Designing a nanobody against a Mammaliicoccus BetR domain protein

The target is a BetR domain protein from Mammaliicoccus, or possibly one domain of it: MHPNKLKSQMALKEISVNELLDLINKKGIKMSRNSFYRRMNKVHEFDRAEILAIVDTLKLSEKEMLDIFFKQ

The starting binder is a 122-residue nanobody: QVQLQESGGGLVQPGGSLRLSCAASGYSNAIAIMNWVRQAPGEGREWVSGITEVFNSTYYADSVKGRFTIARDNVKNTLYLLMDSLKSDDTAVYYCARYDIGRYNSGDYDYWGQGTQVTVSS

Predicted starting complex, target first:
Amino acid sequence: MHPNKLKSQMALKEISVNELLDLINKKGIKMSRNSFYRRMNKVHEFDRAEILAIVDTLKLSEKEMLDIFFKQ
Amino acid sequence: QVQLQESGGGLVQPGGSLRLSCAASGYSNAIAIMNWVRQAPGEGREWVSGITEVFNSTYYADSVKGRFTIARDNVKNTLYLLMDSLKSDDTAVYYCARYDIGRYNSGDYDYWGQGTQVTVSS
């Protein structure tokens, strides 16, 4: 996955890390700032439910989802 | 982990039709891109078709476009390949193959089925 592409989408949608986490937690995804950071630093991987919540929250297209989460 | 089991292969005449099935079992904590890949005798593997899990967008190799249809049944957790207007050069072992997105692994597919033989001959 490509953390800088996720950051770019968040900036485009004017959504901070705290706002993103608040929105995905309301969808039932338990993710702290530390957990998010571990994923952005490639120490841990985003799972299915986390990716789906991010895609829905940021209104990502299929191309944008694959550009962020597919490949290295 | 995910286990993939293909079925529905067989012998068919040119111009005929077949429906391949791929039953998925087990669990992967990732979003999938589901694919059909074929290998003819003495040839390398050739990507045939793919479907994305979230958006259900379908993709086809030029060699099969207009003749083959990929579909998913989410209730049965089964991937299908409907093959129409079959030609002799469609003869191959057909594999169900899965990519998981959000993984650090790259290159090959994450999960493969055992394959099902499709033979198109008169």

The site combines hydrophobic target residues (Ile51, Leu52, Met65, Leu66, Phe69, Phe70) with charged ones (Lys42, Glu45, Asp47, Arg48, Glu62), and all three of the nanobody's CDR loops reach it. Numbering runs sequentially along each chain, with no antibody scheme applied. Every structure and binding effect here comes from computation, not experiment.

Each mutant is made from and compared with the working design, meaning the best so far.

1. Q: Is the Asn29Lys mutant going to bind the target worse? A: Yes, it is predicted to. In CDR1, Asn29 hydrogen-bonds to target Asp47 and pairs its backbone with that of Arg48. Lysine looks a good charge match for the aspartate, but yields no reliable pose, suggesting that the short polar side chain fits better.

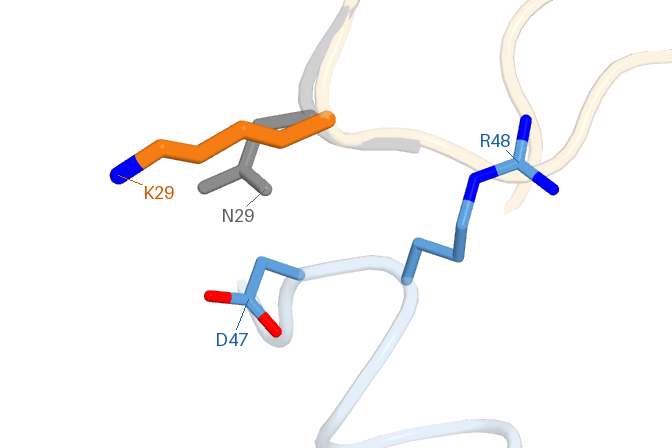
Asn29Lys beside target Asp47 and Arg48, with the old side chain in gray, the new one in orange and target residues in blue. In every panel, a dashed line is a polar contact in that particular model; the text follows the consensus of the predictions, so the two can differ.

2. Q: Which better describes Ala30Tyr, a stronger binder than the working design or a weaker one? A: A stronger one, as modelled, and it becomes the working design. Alanine offers only a backbone hydrogen bond to target Arg48, whereas tyrosine lies against Glu45 and hydrogen-bonds to it. That apparently outweighs binder Arg103 losing its salt bridge to Glu45 and binder Ile101 leaving target Met65.

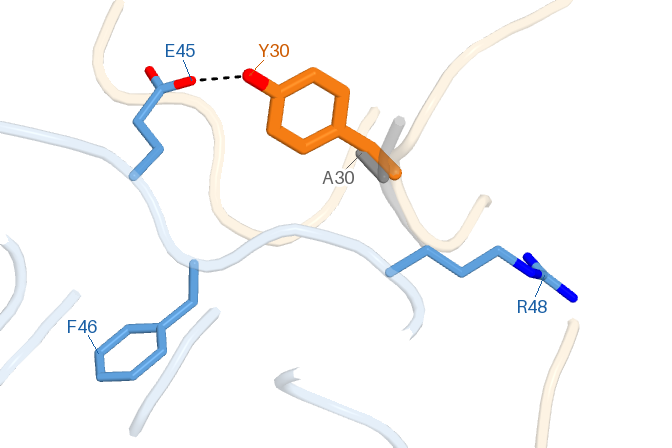
Ala30Tyr with target Glu45, Phe46 and Arg48.

3. Q: Quick check on Tyr30Ser: gain, loss, or wash? A: A predicted loss. Serine keeps a hydroxyl but seems too short to reach target Glu45, and only grazes Arg48. Some hydrophobic contacts rearrange elsewhere without making up the difference, so Tyr30 stays.

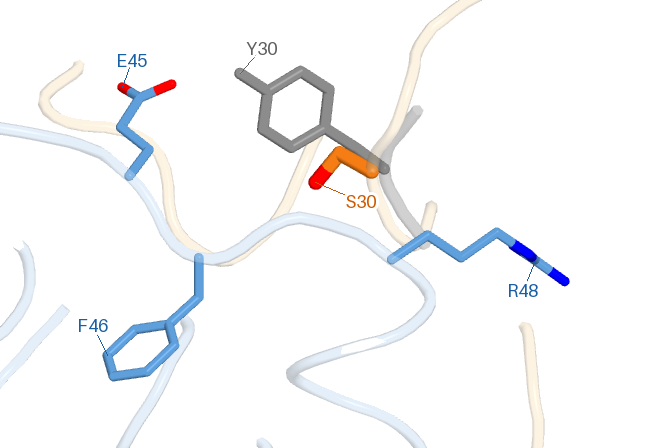
Tyr30Ser with target Glu45, Phe46 and Arg48.

4. Q: Will Ile31Tyr bind worse? A: Yes, far worse by prediction. Ile31 in CDR1 nestles against target Arg48, Ile51 and Leu52. The mutant cannot be placed with confidence, perhaps because the long aromatic side chain does not fit there.

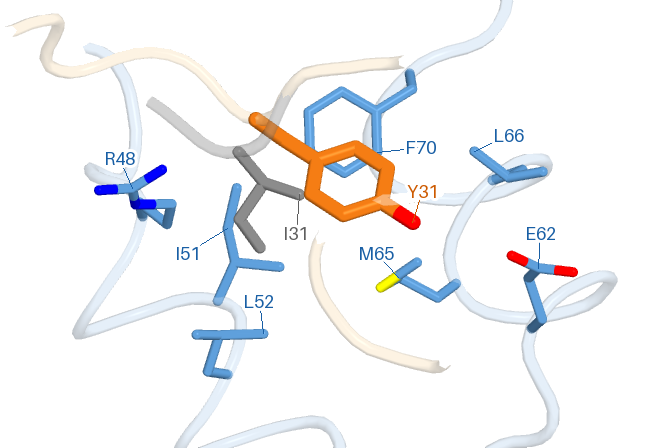
Ile31Tyr among target residues including Arg48, Ile51 and Leu52.

5. Q: Is Ile33Trp a stronger binder or a weaker one? A: It is computed to be stronger, and is carried forward. Isoleucine at this CDR1 position touches target Phe70, while the broad indole ring also reaches Leu66, plausibly burying more hydrophobic surface. Nearby, binder Tyr59 gains packing against target Glu62 as binder Ser57 loses its hydrogen bond to it.

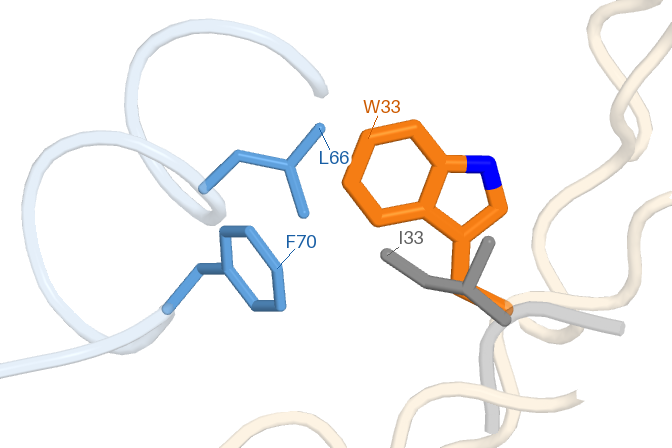
Ile33Trp with target Leu66 and Phe70.

6. Q: Glu53Gln: gain, loss, or wash? A: A large predicted loss. Glu53 in CDR2 forms a salt bridge with target Arg48. Glutamine has nearly the same shape but is neutral, and no dependable pose emerges, which points to the charge as the important feature.

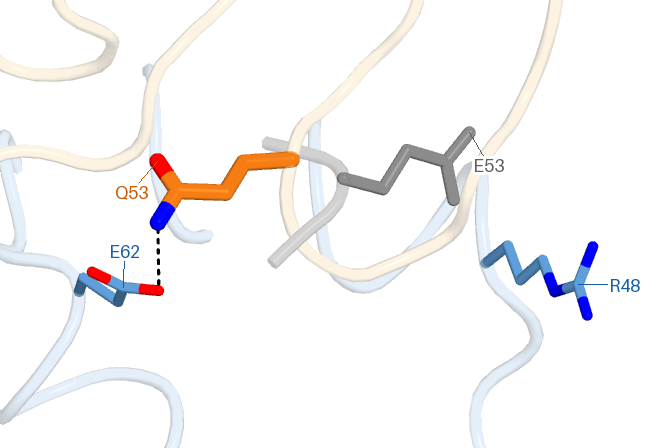
Glu53Gln with target Arg48 and Glu62.

7. Q: Is Ile101Leu going to bind worse? A: Yes, much worse in the model. Ile101 in CDR3 contacts target Leu66, Phe69 and Phe70, and leucine keeps only Phe70. Among other rearrangements, binder Trp33 and Tyr99 both lose their hold on that ring. Moving a side-chain branch seems enough to unsettle the neighbours.

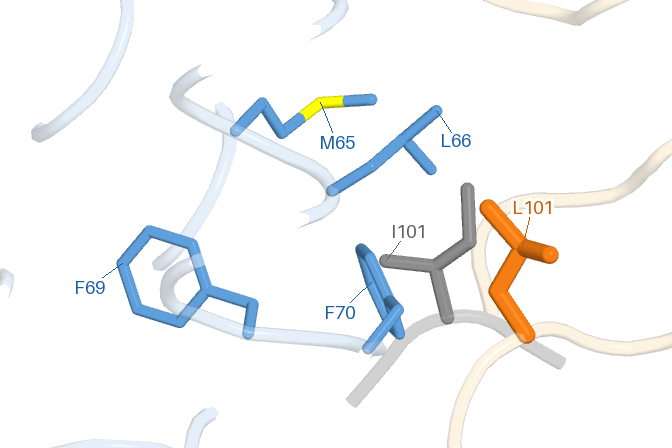
Ile101Leu with target Met65, Leu66, Phe69 and Phe70.

8. Q: Which describes Val54Asp, stronger or weaker? A: Far weaker, as predicted. Val54 in CDR2 rests on target Leu52 and Met65, and the mutant finds no convincing pose. A carboxylate would probably shed water here without gaining a polar partner from either side chain.

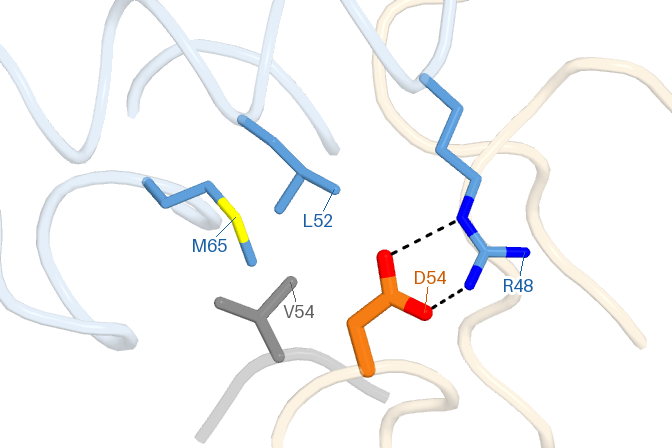
Val54Asp with target Arg48, Leu52 and Met65.

9. Q: Quick check on Tyr99Trp: gain, loss, or wash? A: A large computed loss. Tyr99 in CDR3 sits against target Phe70. Tryptophan hardly reaches that residue and the binder shifts position, suggesting that the bigger ring cannot use the same space.

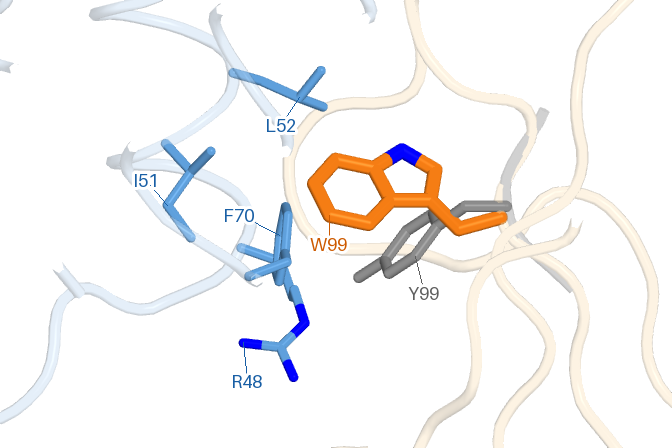
Tyr99Trp with target Arg48, Ile51, Leu52 and Phe70, the previous binder overlaid on the mutant's pose.

10. Q: Will Ile31Asp bind worse? A: Yes, it is expected to bind far worse. Isoleucine's packing against target Arg48, Ile51 and Leu52 gives way to an uncertain pose, even though aspartate could in principle pair with the arginine. Taken with the tyrosine result, this suggests a need for a compact hydrophobic side chain.

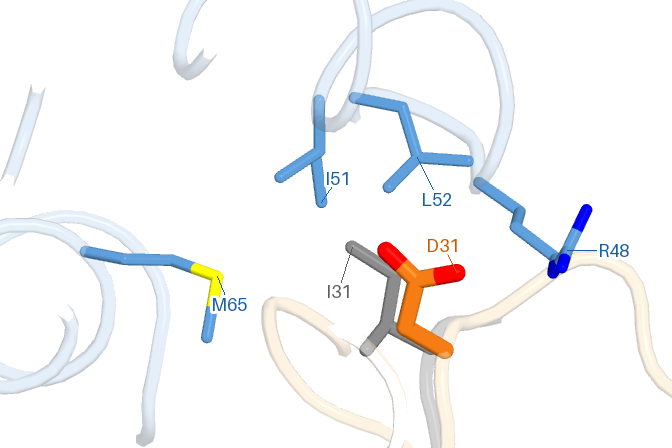
Ile31Asp overlaid on the earlier design's pose, with target Arg48, Ile51, Leu52 and Met65.

11. Q: Does Tyr30Gln make a stronger binder or a weaker one? A: A much weaker one, by prediction. Tyrosine both packs against target Glu45 and hydrogen-bonds to it, while the mutant has no trustworthy pose. Glutamine can also donate hydrogen bonds, so the missing ingredient may be the ring.

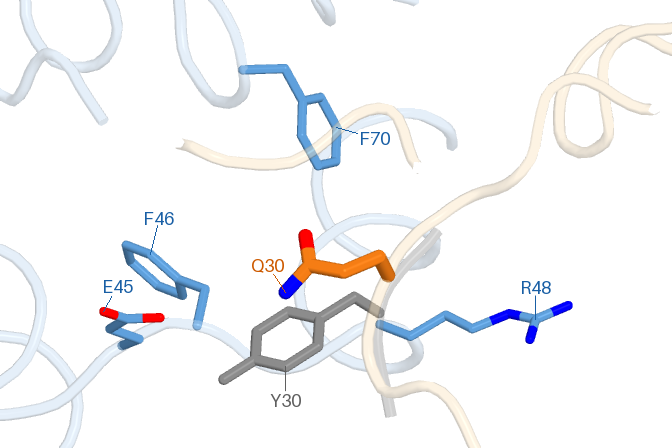
Tyr30Gln with target Glu45, Phe46, Arg48 and Phe70.

12. Q: Tyr104Phe: gain, loss, or wash? A: A predicted gain, and it joins the working design. Removing this CDR3 hydroxyl costs a hydrogen bond to the backbone of target His44, but the ring now packs against His44 as well as Lys42 and Glu45. Its own backbone still hydrogen-bonds to Glu45. The hydroxyl may not have been repaying the cost of leaving water.

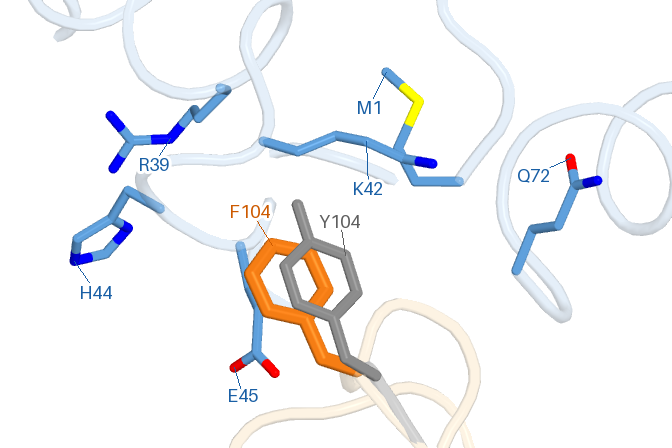
Tyr104Phe among target residues including Arg39, Lys42, His44 and Glu45.

13. Q: Is Phe55Leu going to bind worse? A: Yes, far worse as modelled. The binder's Phe55, in CDR2, spreads across target Val55, Ser61, Glu62 and Met65. Leucine retains only Glu62 and the pose moves, so the ring's breadth appears to matter.

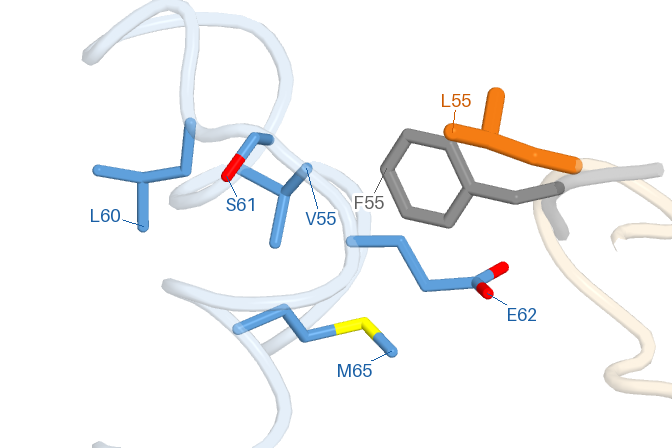
Phe55Leu with target Val55, Leu60, Ser61, Glu62 and Met65.

14. Q: Which describes Ile101Phe, stronger or weaker? A: Much weaker, according to the prediction. In the current working design, Ile101 lies against target Leu66 and Phe69. Phenylalanine is hydrophobic too, yet leaves the pose unresolved, possibly because it is too bulky.

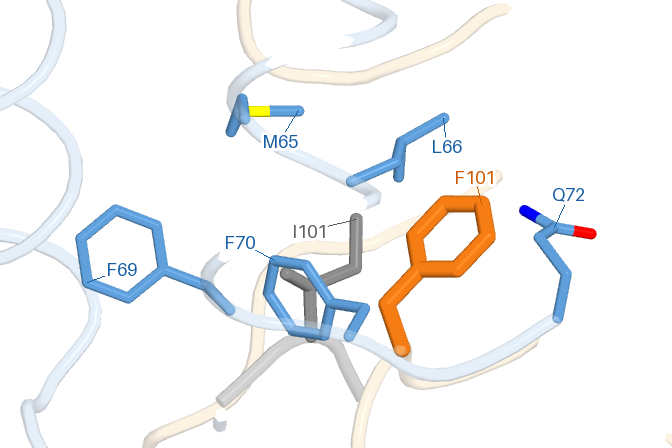
Ile101Phe with target Met65, Leu66, Phe69, Phe70 and Gln72.

15. Q: Tyr30Gln, now with Phe104 in the binder: gain, loss, or wash? A: A large predicted loss. This time there is a pose to inspect: glutamine hydrogen-bonds to the backbone of target Phe46, and its own backbone bonds to Arg48. However, tyrosine's contacts with Glu45 disappear and binder Trp33 leaves target Leu66, apparently a poor trade.

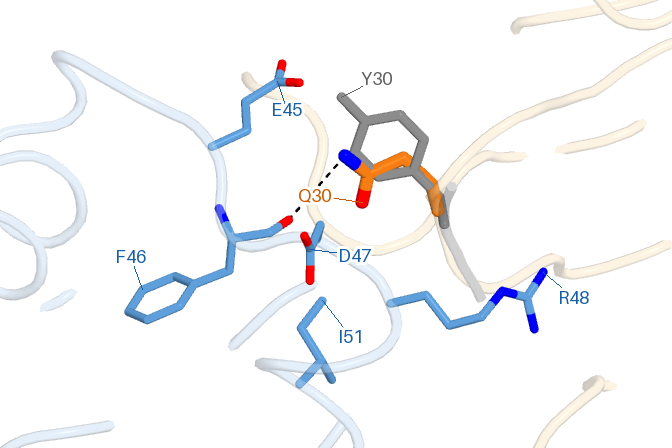
Tyr30Gln with target Glu45, Phe46, Asp47, Arg48 and Ile51.

16. Q: Will Trp33Thr bind worse? A: Yes, it is computed to bind far worse. Tryptophan spans target Leu66 and Phe70, whereas small, polar threonine gives no reliable placement. Since isoleucine also trails tryptophan, a large hydrophobic surface seems to be what this position rewards.

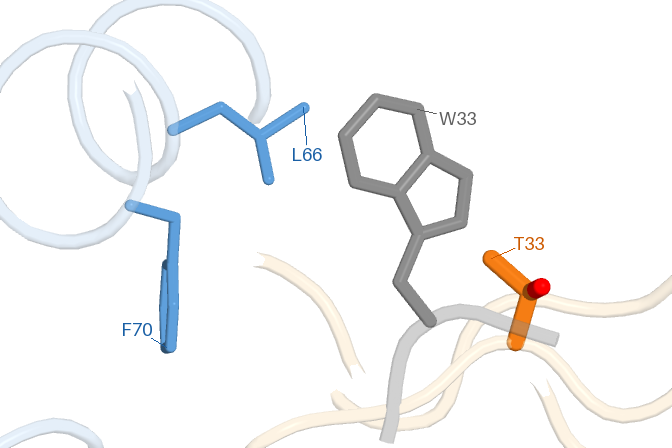
Trp33Thr with target Leu66 and Phe70.

17. Q: With Phe104 in the binder, is Ile101Leu stronger or weaker? A: Far weaker in the model. Leucine keeps isoleucine's contacts with target Leu66 and Phe69 and adds Met65. Elsewhere, binder Ser57 regains its hydrogen bond to target Glu62, and binder Asn29 stops packing against target Asp47. These changes do not explain so large a drop.

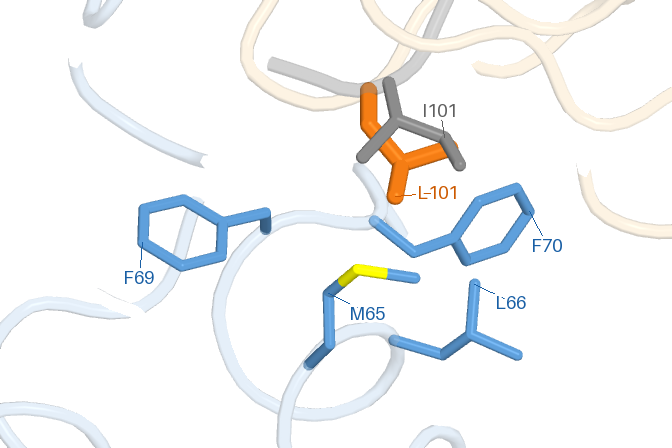
Ile101Leu with target Met65, Leu66, Phe69 and Phe70.

18. Q: Quick check on Tyr99Lys: gain, loss, or wash? A: A large predicted loss. Both side chains touch target Phe70, so contacts alone do not account for it. A flexible, charged chain may be a poorer partner for that ring than tyrosine is.

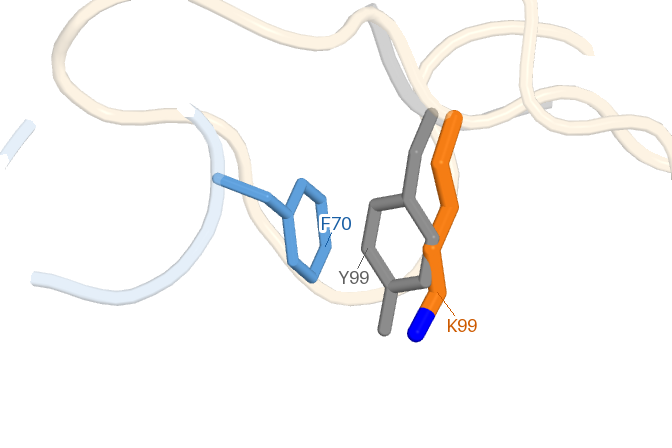
Tyr99Lys with target Phe70.

The best design overall is Ala30Tyr+Ile33Trp+Tyr104Phe, which has a confidently modelled interface and is predicted to bind far better than the starting nanobody: QVQLQESGGGLVQPGGSLRLSCAASGYSNYIAWMNWVRQAPGEGREWVSGITEVFNSTYYADSVKGRFTIARDNVKNTLYLLMDSLKSDDTAVYYCARYDIGRFNSGDYDYWGQGTQVTVSS

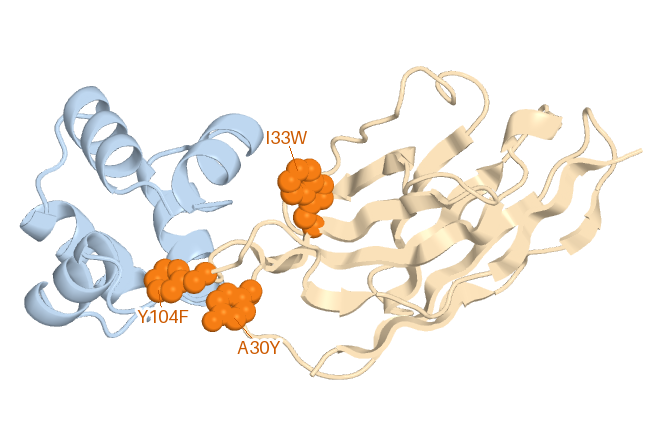
The final complex, with the target in pale blue, the binder in pale orange and the side chains of Ala30Tyr+Ile33Trp+Tyr104Phe as orange spheres.

What does this target want from a binder? The predictions favor closely fitted hydrophobic side chains over its nonpolar surface. Binder Ile31 and Val54 cover the area around target Leu52, and binder Ile101 meets target Leu66 and Phe69. Rings do the broader work: binder Trp33 across target Leu66 and Phe70, binder Tyr99 on Phe70, and binder Phe55 over target Glu62, Met65 and their neighbours.

At the polar parts of the site, they favor a negative charge at binder position 53 for target Arg48, asparagine at 29 for Asp47, tyrosine at 30 for Glu45, and phenylalanine at 104 against the loop carrying Lys42 and His44. Binder Thr52 and Tyr59 hydrogen-bond to target Glu62, and binder Gly102 pairs backbones with target Phe69, though no mutant tests these positions.

The predictions argue against putting charge at hydrophobic contacts (binder 31, 54 and 99), neutralizing Glu53, or giving up the rings at 30, 33 and 55. Extra bulk helps at 30 and 33 but is disfavored at 31, 99 and 101, and at 101 even leucine is a poor stand-in for isoleucine.